The binder covers a mostly helical surface of an HTH MarR-type domain-containing protein from the Terrabacteria group, where small nonpolar side chains and exposed loops lie beside an arginine-rich helix. The starting design is a three-helix minibinder of 70 residues. All structures and binding effects described here are computed, and none has been measured.

Target sequence: MDDGDPDAGLFGDTRLTATGLFFEAHDGLVAKLAPTMDRAGLSPLDFGALMRLTRSPGGRLRMTDLAAQLFLSTSGVTRVVDRLQRGGLVRRESSADDRRSTYAVLTADGTDRLRGVLADHLDDIERWFTGLYTAQDLGDLITALRTLRDAVHPNAAKNTAPPSTASESAVEPSGPTGT

Starting binder sequence: MNKYYKKYKKKFKKLSKKLINEADPEEFEKIYDELMRVADQILSLGLPIEEYDKMLDEVDEVYEEYKARQ

Computed backbone of the complex, before any changes:
Amino acid sequence: MDDGDPDAGLFGDTRLTATGLFFEAHDGLVAKLAPTMDRAGLSPLDFGALMRLTRSPGGRLRMTDLAAQLFLSTSGVTRVVDRLQRGGLVRRESSADDRRSTYAVLTADGTDRLRGVLADHLDDIERWFTGLYTAQDLGDLITALRTLRDAVHPNAAKNTAPPSTASESAVEPSGPTGT
Amino acid sequence: MNKYYKKYKKKFKKLSKKLINEADPEEFEKIYDELMRVADQILSLGLPIEEYDKMLDEVDEVYEEYKARQ
Repeated sequence: MDDGDPDAGLFGDTRLTATGLFFEAHDGLVAKLAPTMDRAGLSPLDFGALMRLTRSPGGRLRMTDLAAQLFLSTSGVTRVVDRLQRGGLVRRESSADDRRSTYAVLTADGTDRLRGVLADHLDDIERWFTGLYTAQDLGDLITALRTLRDAVHPNAAKNTAPPSTASESAVEPSGPTGT
Repeated sequence: MNKYYKKYKKKFKKLSKKLINEADPEEFEKIYDELMRVADQILSLGLPIEEYDKMLDEVDEVYEEYKARQ
């Protein structure tokens, strides 16, 4: 943007720059991370669902909670779970407390599939995202992204917020979560 | 408009046409699975959830009819 233009203050507003950079970076990163997931036969929602289940106690979540955490409708979560169930990666289970409640439950095959893709996926993340920063700057970025997520998608933090421990750090991108 | 979004939208349309016209069950299932992965990519690139569900309602109907014939 041209700083000498009378409209530069309006069209160069930092709020527009920040929002634009976020979506541009998001779009580029989604494109860079897709090939590994495509080779594994996993959609972004498949991977997201498997990760949510892995991080939940007992490897299980109510269908309604999984939908909320993935920002999906009831139909959307049903499609994802149906697909994962056909692949043997997830199963459905009735609640002992409420027979009307259905749980999605990670299977051993689902854990193995996720384990099988994570090494390459983490390498892609390091190459295209986390490896671009110092440890300090990445830690600051993680804090900033959590602030944004909690304001605009608070359900992603519910019921699957892992304890701040070393074991969680092994699953997420490297960052100073324990410092 | 995002070029990856446009690419996936075009692929979704192509796969949808193939799905409707596919009589072989094994090929139908393969096209359906790929179609669903493409739909999820479109969602990840910013398609609103209501539009995602609407886009897939028609696919769901085709799949239900296919299952009824099996």

The binder's second helix lies across the target's Ser43–Leu45 loop. Its Asp33 and Asp40 pair with target Arg86 and Arg83, respectively, while Asp53, Asp57 and Asp60 of the third helix surround target Arg79. Every substitution below is made in the binder, on the running best.

## Mutant 1: positions 43, 45 and 56

Leu43→Trp/Leu45→Thr/Leu56→Val replaces three leucines that rest against target Leu45, Val30 and Arg79, respectively. The model predicts a weaker interface, so the starting design remains the running best.

Trp43 touches target Leu45 and Thr177, and Val56 still meets Arg79, but Thr45 leaves Val30 and only grazes Asp27. The salt bridge from binder Asp53 also disappears. These losses may outweigh new contacts from the binder's first helix, although no single substitution can be blamed.

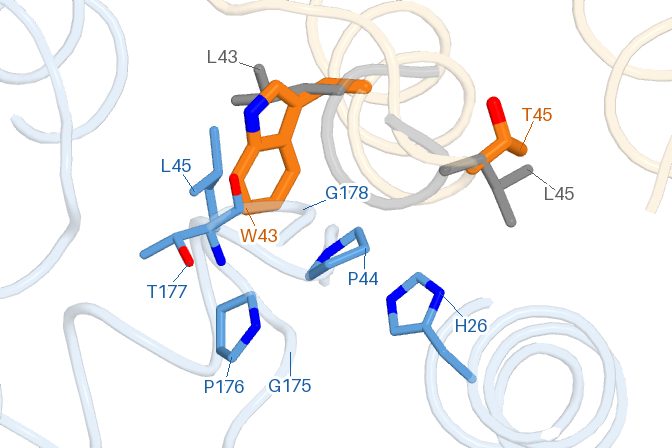
Leu43→Trp and Leu45→Thr near target His26, Pro44, Leu45 and Thr177, with old side chains gray, new ones orange and target residues blue. Here and below, any dashes link polar atoms that lie close in one sampled model; the text goes by what most predictions agree on, which may be fewer bonds.

## Mutant 2: position 41

Gln41→Trp changes a second-helix residue that touches only target Pro44. In this variant, predicted recognition of the target is better, and it becomes the running best.

Trp41 retains Pro44, adds target Val30, Ala34, Met37 and Ser43, and hydrogen-bonds to Asp38. The indole probably suits this site because its broad ring covers nonpolar surface that glutamine leaves open, while its NH can serve the neighboring carboxylate.

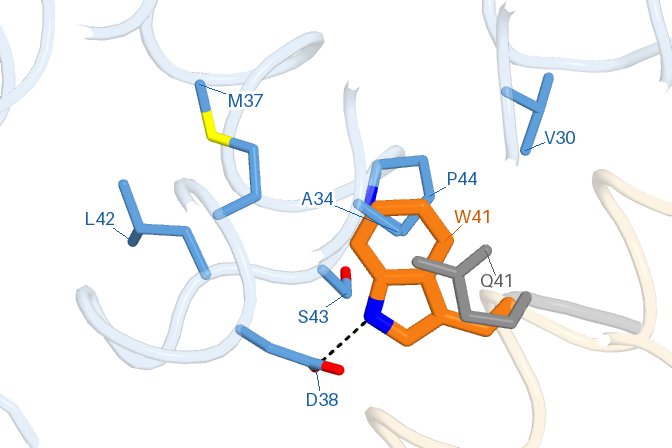
Gln41→Trp among target Val30, Ala34, Met37, Asp38 and Pro44.

## Mutant 3: position 43

Leu43→Val shortens a side chain that now only brushes target Leu45. After this substitution, the binder is expected to lose affinity, and the leucine stays.

Val43 makes no persistent contact with the target. Its shorter reach may be responsible, as may the lower helix propensity of a β-branched residue.

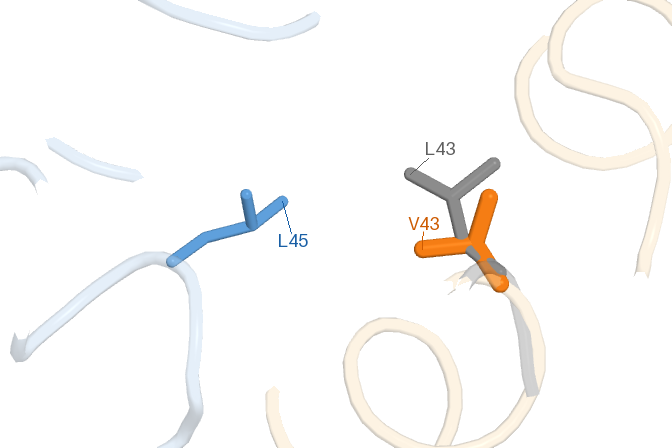
Leu43→Val beside target Leu45.

## Mutant 4: positions 36, 49 and 56

In Met36→Arg/Ile49→Leu/Leu56→Ile, the outgoing methionine lies against target Arg79 and Arg83, the isoleucine skims Phe71 and Leu72, and the leucine meets Arg79. The predicted outcome is a large loss of affinity, and the mutant is discarded.

Arg36 brings positive charge close to both target arginines, making repulsion a plausible cause. Yet Leu49 also loses touch with the target, Ile56 only grazes Arg79, and binder Asp53 loses its hydrogen bond to target Ser73, so the cost may be shared.

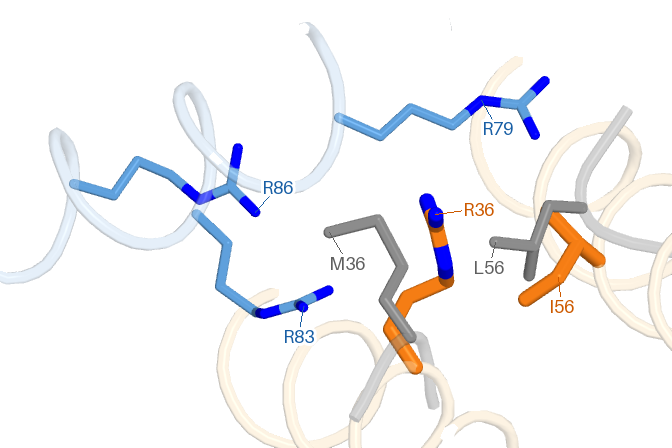
Met36→Arg and Leu56→Ile with target Arg79, Arg83 and Arg86.

## Mutant 5: position 2

Asn2→Ser alters an N-terminal loop residue in marginal contact with target Asp27. The variant is modelled to engage the target about as strongly as the running best, which is retained.

Ser2 has no lasting contact, suggesting that the asparagine contributes little.

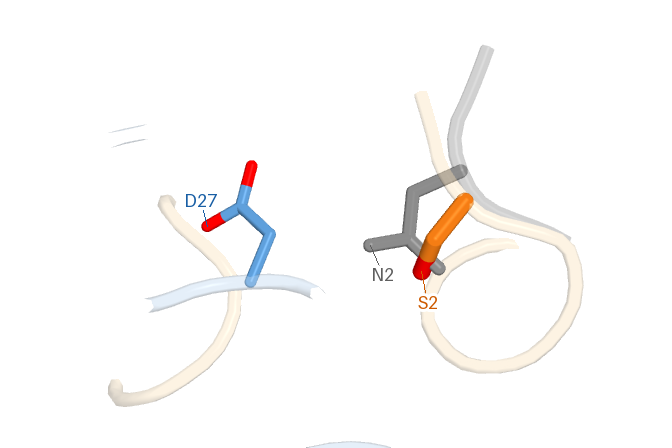
Asn2→Ser near target Asp27.

## Mutant 6: positions 32, 56 and 60

Tyr32→Pro/Leu56→Phe/Asp60→Glu affects a tyrosine that grazes target Arg86, a leucine against Arg79 and an aspartate salt-bridged to Arg79. According to the model, the interface weakens greatly, and these substitutions are dropped.

Phe56 maintains contact with Arg79, but Pro32 and Glu60 make no stable target contacts. Proline lacks the backbone NH needed within a helix and may distort the second one. The lost salt bridge is another candidate, since glutamate preserves the charge but changes its placement.

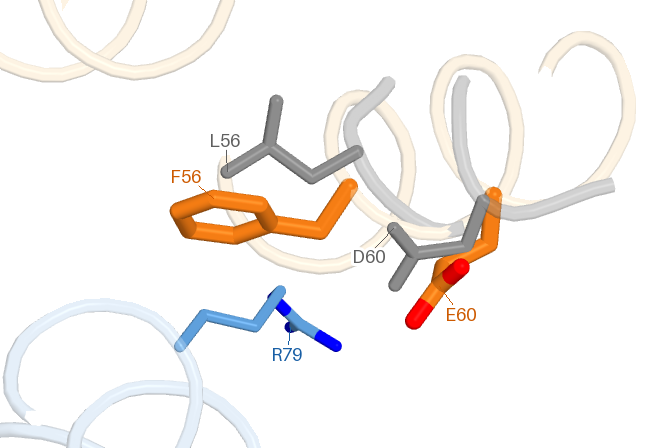
Leu56→Phe and Asp60→Glu around target Arg79.

## Mutant 7: position 29

Glu29→Asp shortens an acidic side chain at the edge of contact with target Arg86. Computed recognition of the target is essentially intact, and the running best stands.

Asp29 falls out of contact, so this fringe interaction appears dispensable.

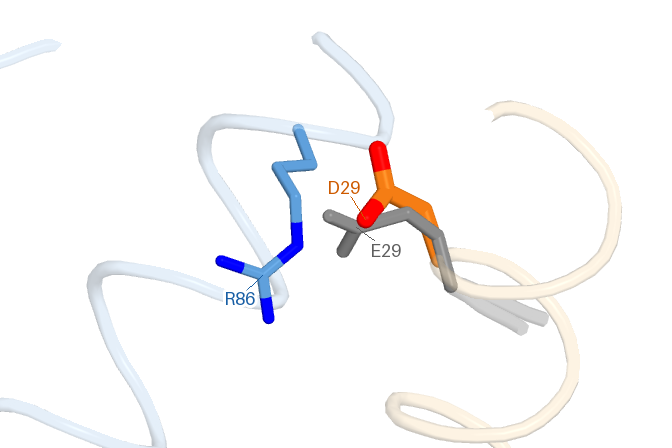
Glu29→Asp near target Arg86.

## Mutant 8: position 43

Leu43→Met returns to the leucine that brushes target Leu45. After this change, predicted affinity is roughly level with the running best, and the leucine is kept.

Met43 settles against target Leu45, and binder Ile49 regains contact with target Leu72. A long, flexible side chain seems to fit, but the extra contacts bring no evident benefit.

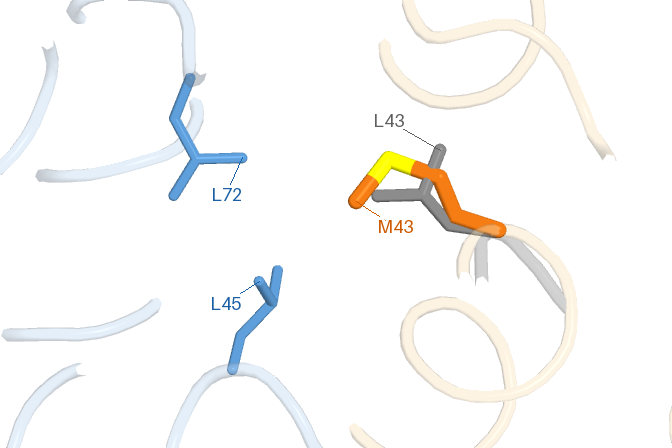
Leu43→Met with target Leu45 and Leu72.

## Mutant 9: positions 36, 43 and 49

Met36→Gln/Leu43→Tyr/Ile49→Leu replaces the methionine against target Arg79 and Arg83, the leucine near Leu45, and the isoleucine skimming Phe71 and Leu72. The prediction is a gain of affinity, and all three substitutions join Trp41 in the running best.

Gln36 hydrogen-bonds to target Arg83 and Arg86, as suits a neutral amide whose oxygen can accept from arginine. Tyr43 lies against target Leu72 and hydrogen-bonds to the backbone of Phe71, while Leu49 touches that loop only lightly. The new polar contacts plausibly explain the gain, but their separate contributions are unresolved.

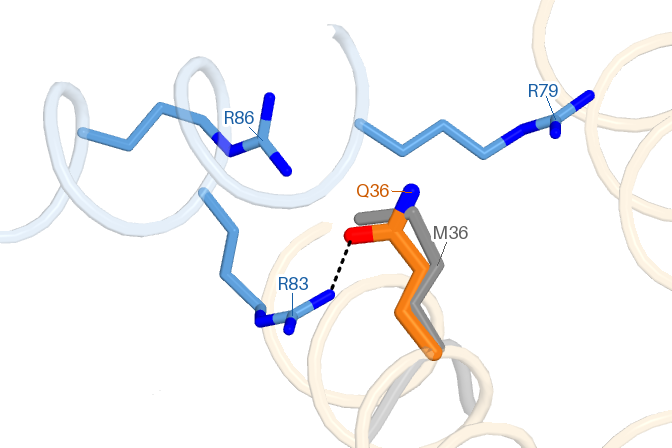
Met36→Gln with target Arg79, Arg83 and Arg86.

## Mutant 10: position 2

Asn2→Ser recurs in the new background, where the asparagine rests against target Asp27. This variant is predicted to bind about as strongly as the running best and is not adopted.

Ser2 preserves the contact, and either small polar residue seems adequate.

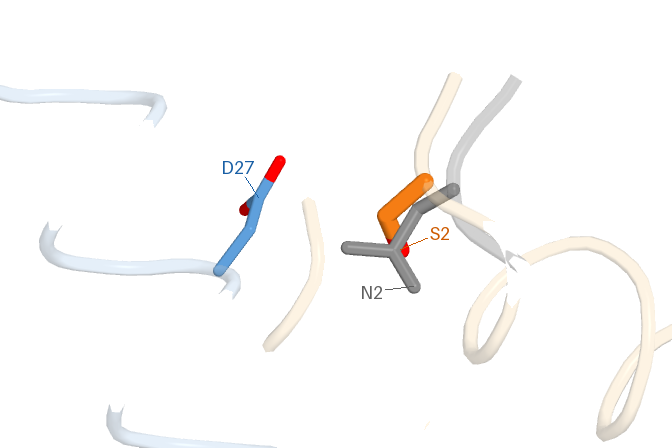
Asn2→Ser beside target Asp27.

## Mutant 11: positions 39, 44 and 66

In Ala39→Gly/Ser44→Ala/Tyr66→Val, only the serine starts in steady contact, touching target Pro44 and forming a backbone hydrogen bond with His26. The model leaves the interface about as strong as before, and the running best is unchanged.

Ala44 keeps both interactions, which suggests that the serine hydroxyl is unnecessary. Gly39 and Val66 remain outside the interface.

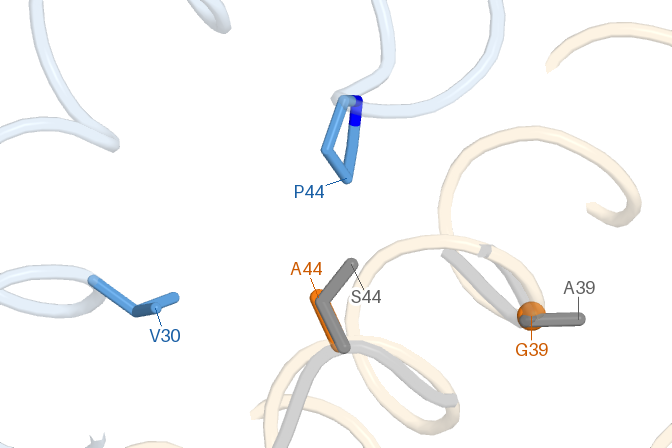
Ser44→Ala and Ala39→Gly, shown with target Val30 and Pro44.

## Mutant 12: positions 37, 44 and 56

Arg37→Gly/Ser44→Asp/Leu56→Val removes an arginine lying along target Leu42, Ser43 and the like-charged Arg83, together with the serine at His26 and Pro44 and the leucine at Arg79. Predicted recognition is much poorer in this variant, which is set aside.

Asp44 and Val56 retain their predecessors' contacts, whereas Gly37 merely grazes target Ser43. Lost packing and a more flexible helix could outweigh any relief of repulsion, though the new charge at 44 or smaller residue at 56 may also contribute.

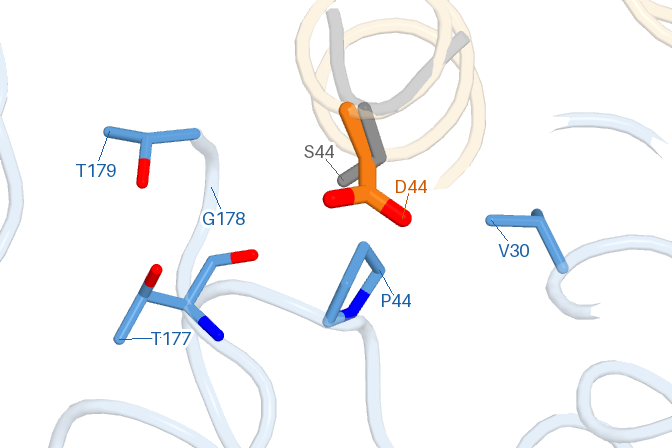
Ser44→Asp with target Val30, Pro44 and Thr177–Thr179.

## Mutant 13: positions 36, 41 and 49

Gln36→Met/Trp41→Gln/Leu49→Ile restores three starting residues. Beforehand, the glutamine bonds to target Arg83 and Arg86, the tryptophan spans Val30, Ala34, Met37, Asp38 and Pro44, and the leucine skims Phe71–Ser73. After these reversions, a large drop in affinity is expected, so none is carried forward.

Met36 contacts target Arg79 without the hydrogen bonds, and Gln41 touches only Pro44. Closer contact of Ile49 with target Leu72 and Ser73 does not compensate. The result agrees with the benefit of Trp41 isolated in mutant 2.

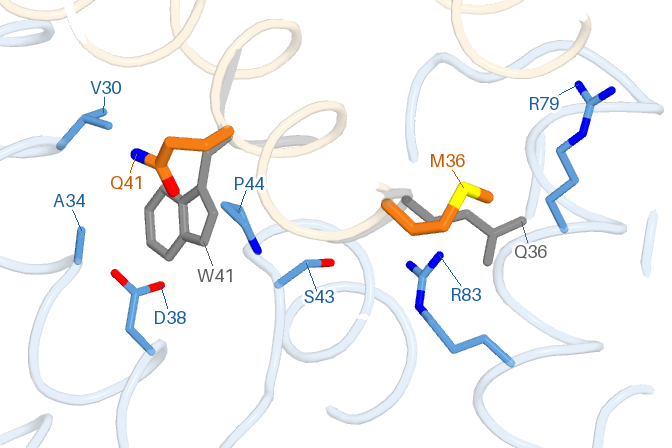
Trp41→Gln and Gln36→Met with target Val30, Ala34, Asp38, Pro44, Arg79 and Arg83.

## Mutant 14: position 51

Glu51→Asp changes a third-helix residue with no persistent target contact. The computed outcome is little change in affinity, and Glu51 stays.

Asp51 is likewise clear of the target and conserves the charge, which probably explains the tolerance.

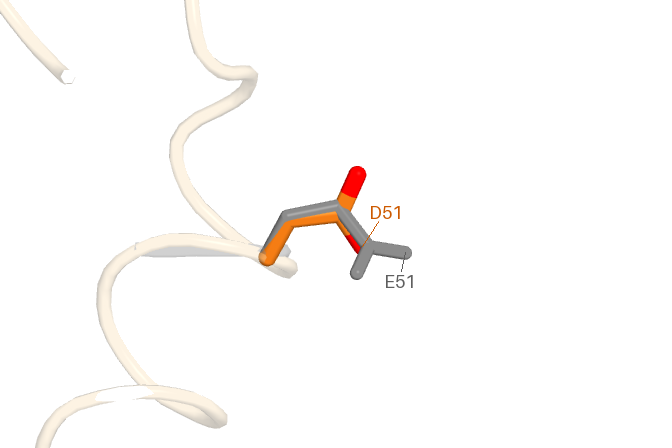
Glu51→Asp, with no target residue close enough to be drawn.

## Mutant 15: position 26

Glu26→Lys reverses the charge of a second-helix residue outside the interface. The variant is predicted to engage the target about as well as the running best, which again stands.

Lys26 makes no stable contact either, so its charge is probably too remote to matter.

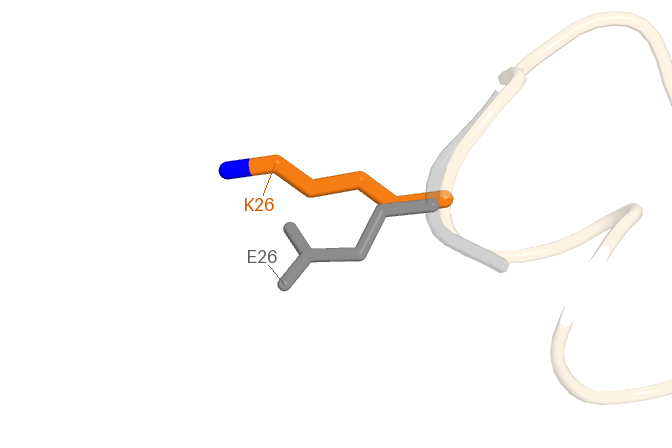
Glu26→Lys, with no target residue near enough to be shown.

## The resulting design and its target

The best design overall is mutant 9, carrying Met36→Gln/Gln41→Trp/Leu43→Tyr/Ile49→Leu. It is predicted to bind far better than the starting design, and its interface is modelled with confidence.

Final binder sequence: MNKYYKKYKKKFKKLSKKLINEADPEEFEKIYDELQRVADWIYSLGLPLEEYDKMLDEVDEVYEEYKARQ

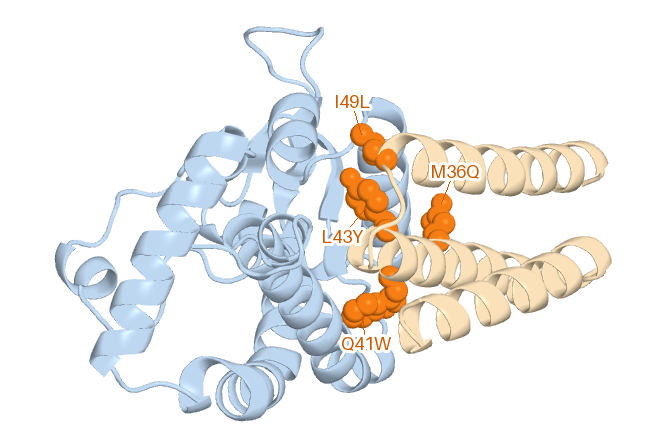
The whole final complex, with the target pale blue, the binder pale orange and side chains that differ from the start as orange spheres.

The predictions most clearly favor tryptophan at binder position 41, covering target Val30, Ala34, Met37 and Pro44 while bonding to Asp38. As a group, they also favor a neutral hydrogen-bond acceptor at 36 facing target Arg83 and Arg86, tyrosine at 43 reaching the Phe71 backbone, and leucine at 49. The favored design retains Asp33, Asp40, Asp57 and Asp60 against the target's arginines, Asp53 at target Ser73, and the packing of binder Arg37, Leu45 and Leu56. Binder positions 2, 26, 29 and 51 tolerate the changes tried, as does position 44 with alanine.

Valine at 43 is disfavored on its own. On the weaker evidence of combined substitutions, the predictions also argue against positive charge at 36, proline at 32, glycine at 37, threonine at 45, and replacing Leu56 or Asp60 beside target Arg79.